Antibody Fv variants against a Methylobacterium DUF892 family protein

This site on a DUF892 family protein from Methylobacterium presents two kinds of chemistry side by side. Its helices offer largely nonpolar side chains, while a short loop carries an arginine next to an aspartate, charged groups that are costly to take out of water. All structures and binding effects described here are inferred by computation, not observed.

Target sequence: MLEQALKHLQYAMILRDCAAQSRDPAARQLFTTVASLHEMRGRALIGRLRARAPAAPRPAERRPWRFGRSAPR

Starting Fv: VH: QVQLVQSGAEVKKPGASVKVSCKAFGYTFTDYFIHWVRQAPGQGLEWVGWILVVVGVTNYAQKFQGRVTMTRDTSISTAYMELSRLRSDDTAVYYCARSSRKSPALDIWGQGTMVTVSS VL: DIQMTQSPSSVSASVGDRVTIACRASESIDNGLNWYQQRPGKAPQLLIYAASNLQSGVPSRFSGSGSGTDFTLTINSLQPEDFATYYCQQLHYAPWTFGGGTKLEIK

Co-folded model of the target and the binder:
Amino acid sequence: MLEQALKHLQYAMILRDCAAQSRDPAARQLFTTVASLHEMRGRALIGRLRARAPAAPRPAERRPWRFGRSAPR
Amino acid sequence: QVQLVQSGAEVKKPGASVKVSCKAFGYTFTDYFIHWVRQAPGQGLEWVGWILVVVGVTNYAQKFQGRVTMTRDTSISTAYMELSRLRSDDTAVYYCARSSRKSPALDIWGQGTMVTVSS
Amino acid sequence: DIQMTQSPSSVSASVGDRVTIACRASESIDNGLNWYQQRPGKAPQLLIYAASNLQSGVPSRFSGSGSGTDFTLTINSLQPEDFATYYCQQLHYAPWTFGGGTKLEIK
């Protein structure tokens, strides 16, 4: 699942490079549109992975250090 | 030993479809576009379209829109062109050729596949 | 679509001759032009890319020049293997149109 997400994001980067190099407006729009679809799918898969990860245990609340002692005599 | 090897000659009747294959050897198939170019007997070269191999996105000359489909199978380093609703003026040698993502120069060509459409 | 006009459509020449082939684009394509050689019965082969750059392995007797709309392929001191058909191709704007070809024949 992570591999698939990263592949989608890689494809989006490649397609955006192709768009930047293309002089043809129709080709630029095609590359940009397909890049956006791959980016969306990659981001959705990453979101699914984060939602399925077990919640990290909540860290125990640390009590702040309190100086409650008065110095002597 | 970079090369593109195409499937064999085809004889088809009008109205049929043909699917030509183009297998890549000696280079990283997914780094390149595959273009298809055809040549009717005694005629010049005509660009049909390209496929960006890594993603599978395609771009076809308007003349072929709706009749041509370009695909690939990266597991066997092979590109395909399918042309449907064939007519006699589709008779041609069909070539595949590669270009890098940075330049549309067609630096390696397949040997060509003759497709004959006759009644 | 950008139209590519090649001239002449055919030329007869002898081994040792110098031949010039022209290609004209219907609008400016900067240096976005390739030249290909096609020997009879064979697939085309890339000779020149980006108007003037010699592809690896191509003999130095081939040269390309031009920019904008007017381009020239020159072959100095023709050899027997140079008798073929030559095509230009523009790569500025899809579709990537080819010229009509110039057939170079033995005199």

Binder residues carry H: for the heavy chain or L: for the light chain, and target residues have no prefix. Numbering is sequential along each chain. Each candidate is made from the template, the best design so far, and compared with it.

The first candidate carries L:L91D in CDR-L3, where the leucine has no lasting contact with the target. Swapping in aspartate is predicted to give a stronger binder, and this becomes the template. L:Asp91 makes no lasting contact either, so direct contacts do not explain the gain.

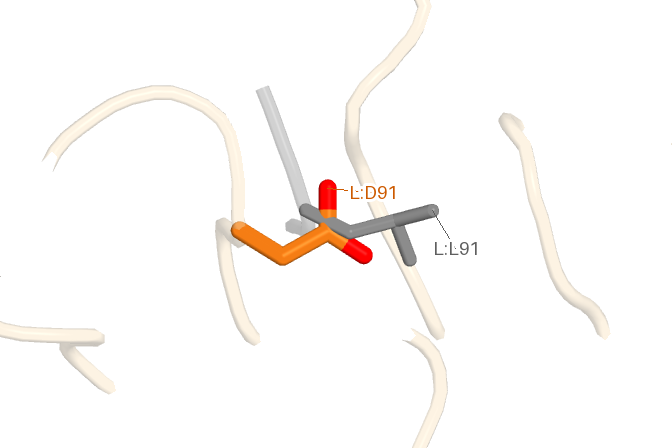
The L:L91D site, with the old side chain gray and the new one orange; target residues, blue elsewhere, are too distant to be drawn. Dashes in these pictures mark polar contacts in a single prediction; the discussion ignores those that don't recur across predictions.

L:N31T replaces a CDR-L1 asparagine that hydrogen-bonds to Arg23 in the target's loop. The modelled complex appears about as stable as the template, which is kept. Threonine does not hold on to the target, suggesting that the hydrogen bond is worth little.

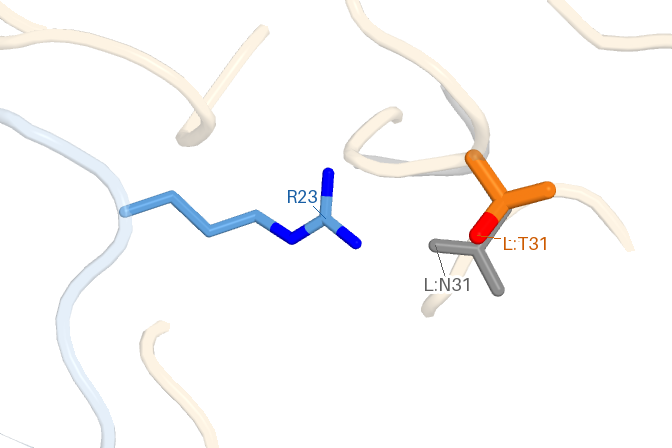
L:N31T beside the target's Arg23.

L:Y93D alters a CDR-L3 tyrosine that rests against Asp24 and Pro25. The variant is predicted to be less able to bind and is set aside. L:Asp93 sits close to the like charge of Asp24. Repulsion and the missing ring probably outweigh a new salt bridge between L:Asp91 and Arg23. H:Asn59 also loses touch with Leu30.

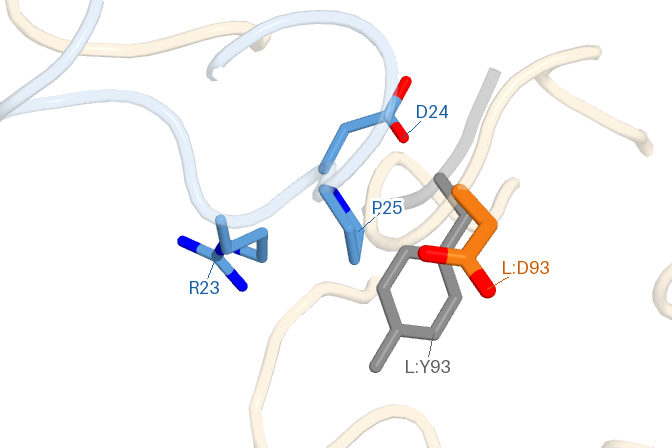
L:Y93D with the target's Arg23, Asp24 and Pro25.

L:N31P returns to the asparagine that hydrogen-bonds to Arg23. Predicted binding improves, and the change joins L:L91D in the template. Proline lies against Arg23, though the contact between H:Asn59 and Leu30 is lost. Since threonine brings no gain, the benefit may come from this packing or from a stiffer CDR-L1.

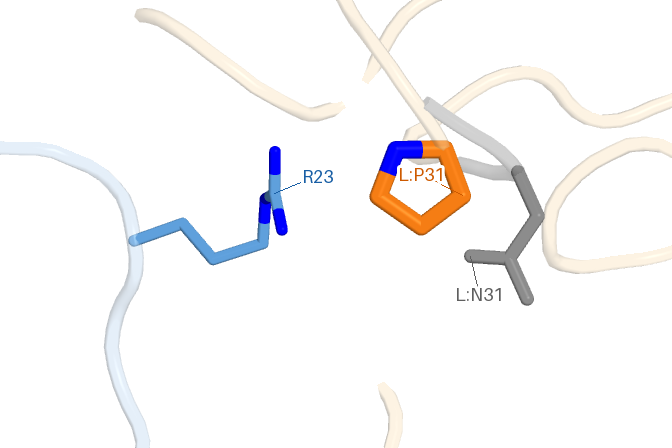
L:N31P beside the target's Arg23.

H:F33L changes the CDR-H1 phenylalanine that meets Phe31 on a target helix. The computed affinity trails the template's by a wide margin, and the change is dropped. No reliable bound arrangement emerges, so the loss of aromatic packing is only a tentative explanation.

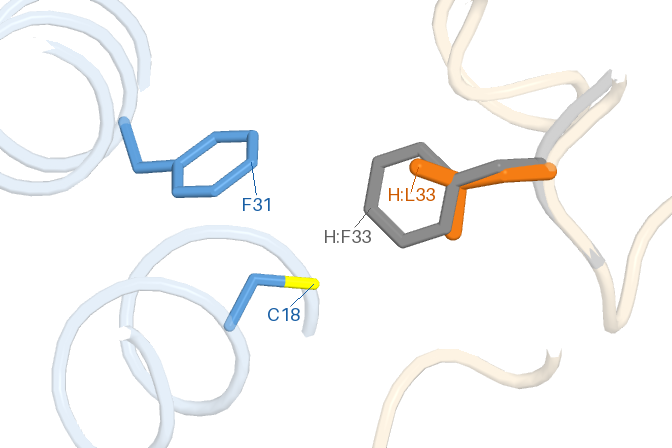
H:F33L with the target's Cys18 and Phe31.

L:A94T replaces a CDR-L3 alanine that has a backbone hydrogen bond to Asp24. This candidate is expected to be a stronger binder and becomes the template. Threonine keeps the backbone bond and also engages Asp24 through its hydroxyl, a good partner for a carboxylate. L:Trp96 now hydrogen-bonds to Asp24 too, and H:Asn59 regains Leu30. Better pairing of the target's charge is the likely benefit.

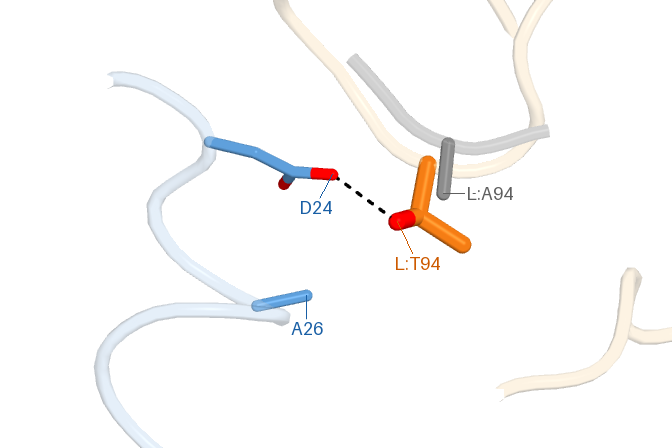
L:A94T with the target's Asp24 and Ala26.

L:T94W exchanges that threonine, bonded to Asp24 through backbone and side chain, for tryptophan. The swap is predicted to leave a much weaker binder, so threonine stays. Tryptophan keeps the backbone bond and reaches Ala27, Leu30 and Phe31, but Asp24 loses both the hydroxyl and L:Trp96, and H:Val57 comes off Leu30. The added bulk probably crowds the interface while leaving the carboxylate poorly paired.

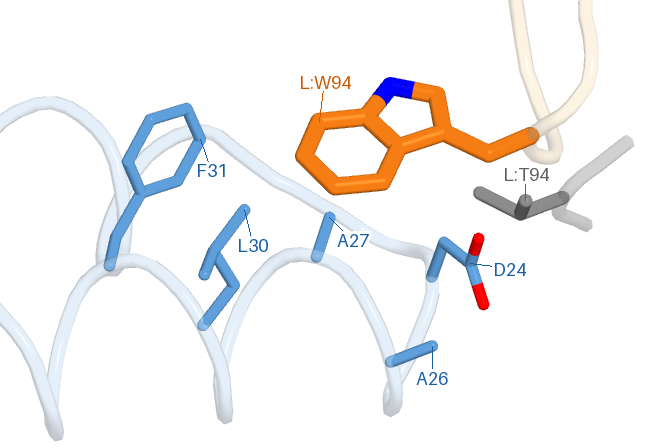
L:T94W with the target's Asp24, Ala26, Ala27, Leu30 and Phe31.

L:W96E replaces the CDR-L3 tryptophan that hydrogen-bonds to Asp24. The modelled complex appears about as stable as the template, which stands. Glutamate finds no consistent partner on the target, so the tryptophan's bond seems dispensable.

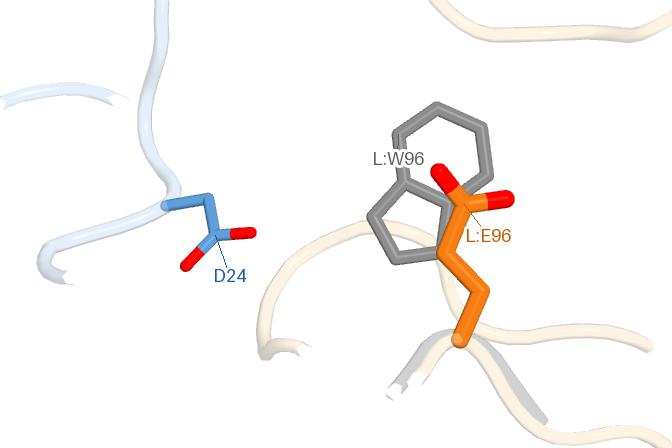
L:W96E beside the target's Asp24.

H:V57L lengthens a CDR-H2 valine that touches Leu30. The variant is predicted to be about as able to bind and is not carried forward. Leucine spreads over Leu30, Phe31 and Val34, but valine apparently already supplies the packing that is useful here.

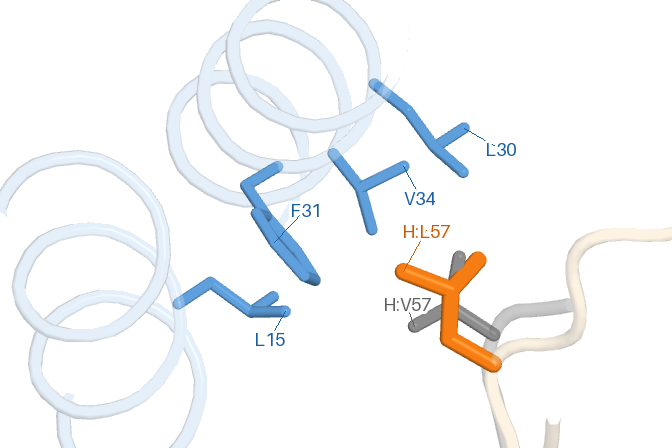
H:V57L with the target's Leu15, Leu30, Phe31 and Val34.

L:Y93I revisits the tyrosine, which in the current template leans on Pro25. Predicted binding worsens, and tyrosine is retained. Isoleucine only grazes Asp24, while L:Pro31 parts from Arg23 and L:Trp96 from Asp24. With both a charged and a nonpolar replacement falling short, the fit of the flat ring against Pro25 probably matters.

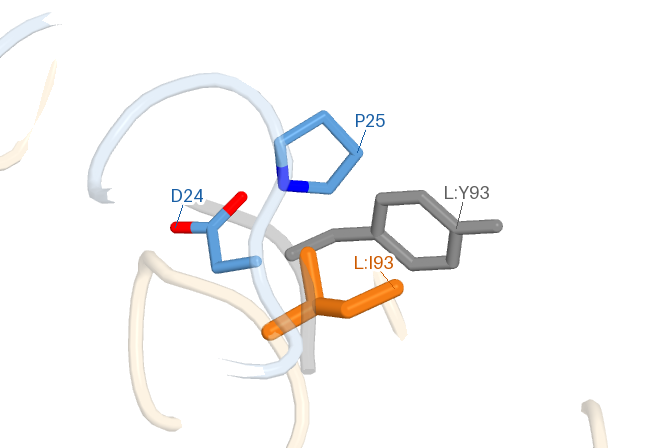
L:Y93I with the target's Asp24 and Pro25.

H:V54Y alters a CDR-H2 valine that touches Ile14 and has a backbone hydrogen bond to Tyr11. The computed affinity roughly equals the template's, and valine stays. Tyrosine lies along Gln10, Tyr11 and Ile14 without the backbone bond, so wider packing may simply offset that loss.

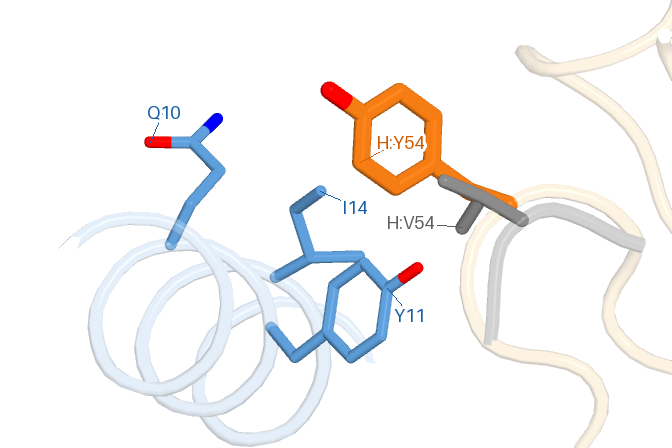
H:V54Y with the target's Gln10, Tyr11 and Ile14.

H:F33L comes up again, now on the template containing L:Thr94, where the phenylalanine still meets Phe31. The candidate is expected to be a far weaker binder and is discarded. Leucine keeps no regular contact, the binder shifts on the target, and the hydrogen bonds from H:Val54 to Tyr11 and L:Trp96 to Asp24 disappear. This suggests that the ring helps seat both chains.

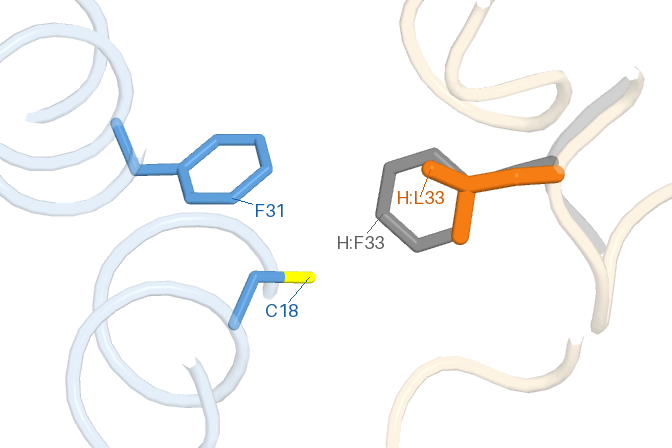
H:F33L on the later template, with the target's Cys18 and Phe31.

L:T94S removes a methyl group from the threonine bonded to Asp24. Swapping in serine is predicted to give about an equally good binder, and the template is unchanged. Serine preserves the backbone and hydroxyl bonds, although L:Trp96 lets go of Asp24. Set beside alanine and tryptophan, this points to a hydroxyl on a small side chain as the useful feature.

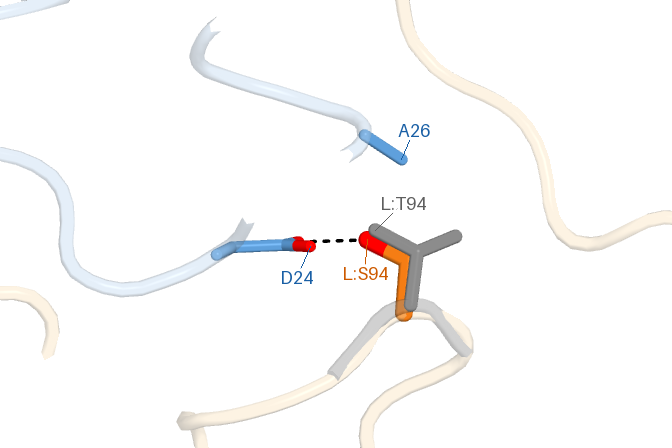
L:T94S with the target's Asp24 and Ala26.

L:D30S replaces a CDR-L1 aspartate with no persistent target contact. The modelled complex appears about as stable as the template, so aspartate remains. Serine does not engage the target either, which may be why removing the charge matters little.

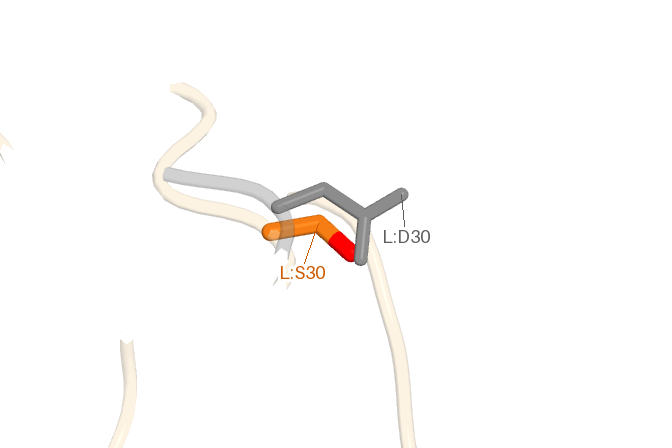
The L:D30S site, with no target residue near enough to be drawn.

H:F33W puts a larger aromatic group in place of the ring that meets Phe31. The variant is predicted to be much less able to bind and is rejected. Tryptophan settles against Cys18 instead, and H:Arg101 loses its own contact there. L:His92 gains a hydrogen bond to Arg23, while L:Trp96 loses its bond to Asp24. Together with the leucine results, this implies that the position needs phenylalanine's particular size and shape.

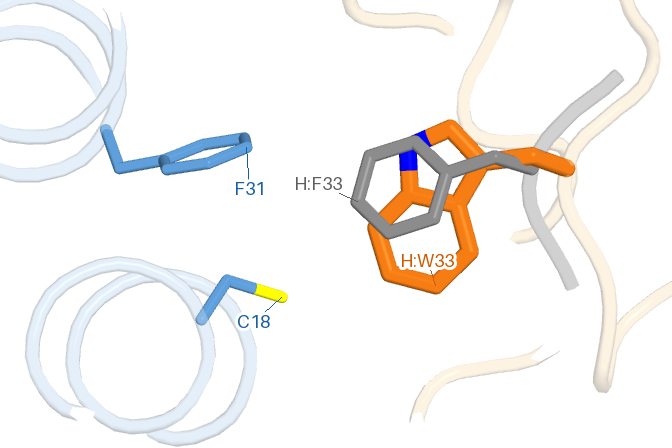
H:F33W with the target's Cys18 and Phe31.

H:R101L changes the CDR-H3 arginine lying against Cys18. Predicted binding worsens, and arginine is kept. Leucine touches both Cys18 and Gln21, and L:Asp30 gains a backbone hydrogen bond to Arg23, so the contacts do not account for the decline. Arginine's charge or reach may contribute.

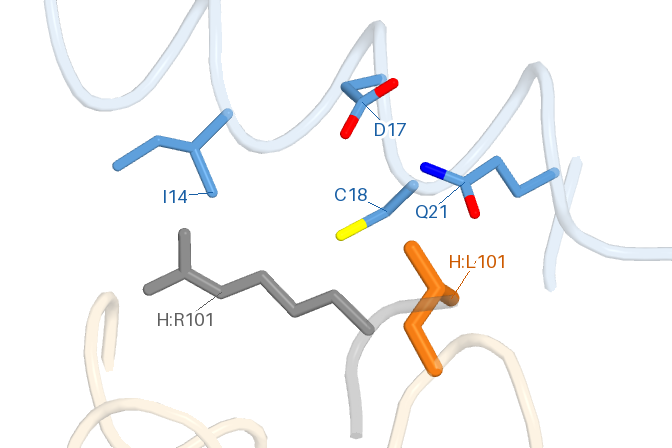
H:R101L with the target's Ile14, Asp17, Cys18 and Gln21.

H:V54I adds a carbon to the valine that touches Ile14 and has a backbone bond to Tyr11. The computed affinity about matches that of the template, which is retained. Isoleucine reproduces both interactions, and its extra bulk seems to add nothing.

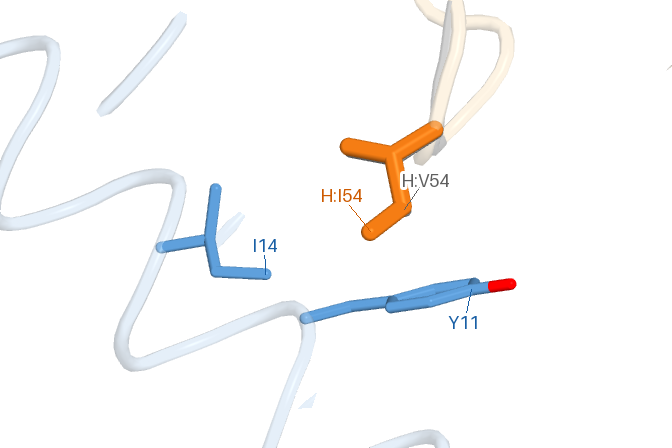
H:V54I with the target's Tyr11 and Ile14.

The best design in the series combines L:L91D, L:N31P and L:A94T with the starting heavy chain. It is predicted to bind far better than the starting Fv, and its interface is modelled with confidence.

Final Fv: VH: QVQLVQSGAEVKKPGASVKVSCKAFGYTFTDYFIHWVRQAPGQGLEWVGWILVVVGVTNYAQKFQGRVTMTRDTSISTAYMELSRLRSDDTAVYYCARSSRKSPALDIWGQGTMVTVSS VL: DIQMTQSPSSVSASVGDRVTIACRASESIDPGLNWYQQRPGKAPQLLIYAASNLQSGVPSRFSGSGSGTDFTLTINSLQPEDFATYYCQQDHYTPWTFGGGTKLEIK

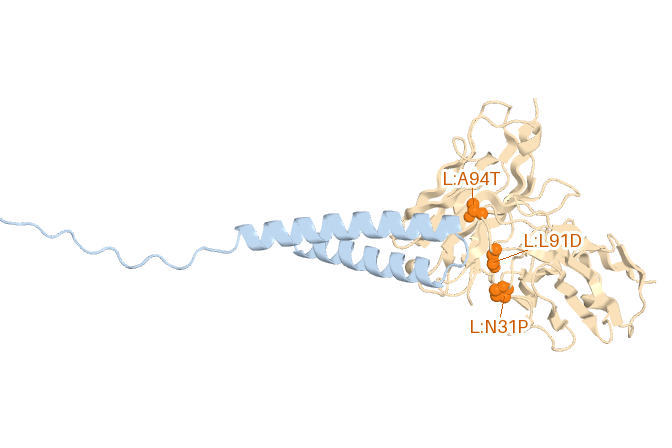
The whole final complex, with the target pale blue, the binder pale orange and the side chains that differ from the start as orange spheres.

Against the target's helices, the predictions favor H:Phe33 on Phe31, with neither leucine nor tropyssophan-sized bulk a workable substitute, and they prefer H:Arg101 to leucine beside Cys18. In CDR-H2, H:Trp50, H:Val54, H:Val55, H:Val57 and H:Asn59 together cover Tyr11, Ile14, Leu15, Leu30 and Phe31. The larger side chains tried at H:54 and H:57 are tolerated but bring no predicted gain.

Around the charged loop, the predictions favor threonine or serine at L:94 to hydrogen-bond with Asp24, tyrosine at L:93 against Pro25, and proline at L:31 against Arg23, which L:His92 also touches. Aspartate is preferred to leucine at L:91 despite having no lasting contact in the final design, while L:30 and L:96 accept the changes tried. The choices to avoid are replacing the rings at H:33 and L:93, placing a negative charge directly against Asp24, and trading the small hydroxyl side chain at L:94 for a bulky one, even when it touches more of the target.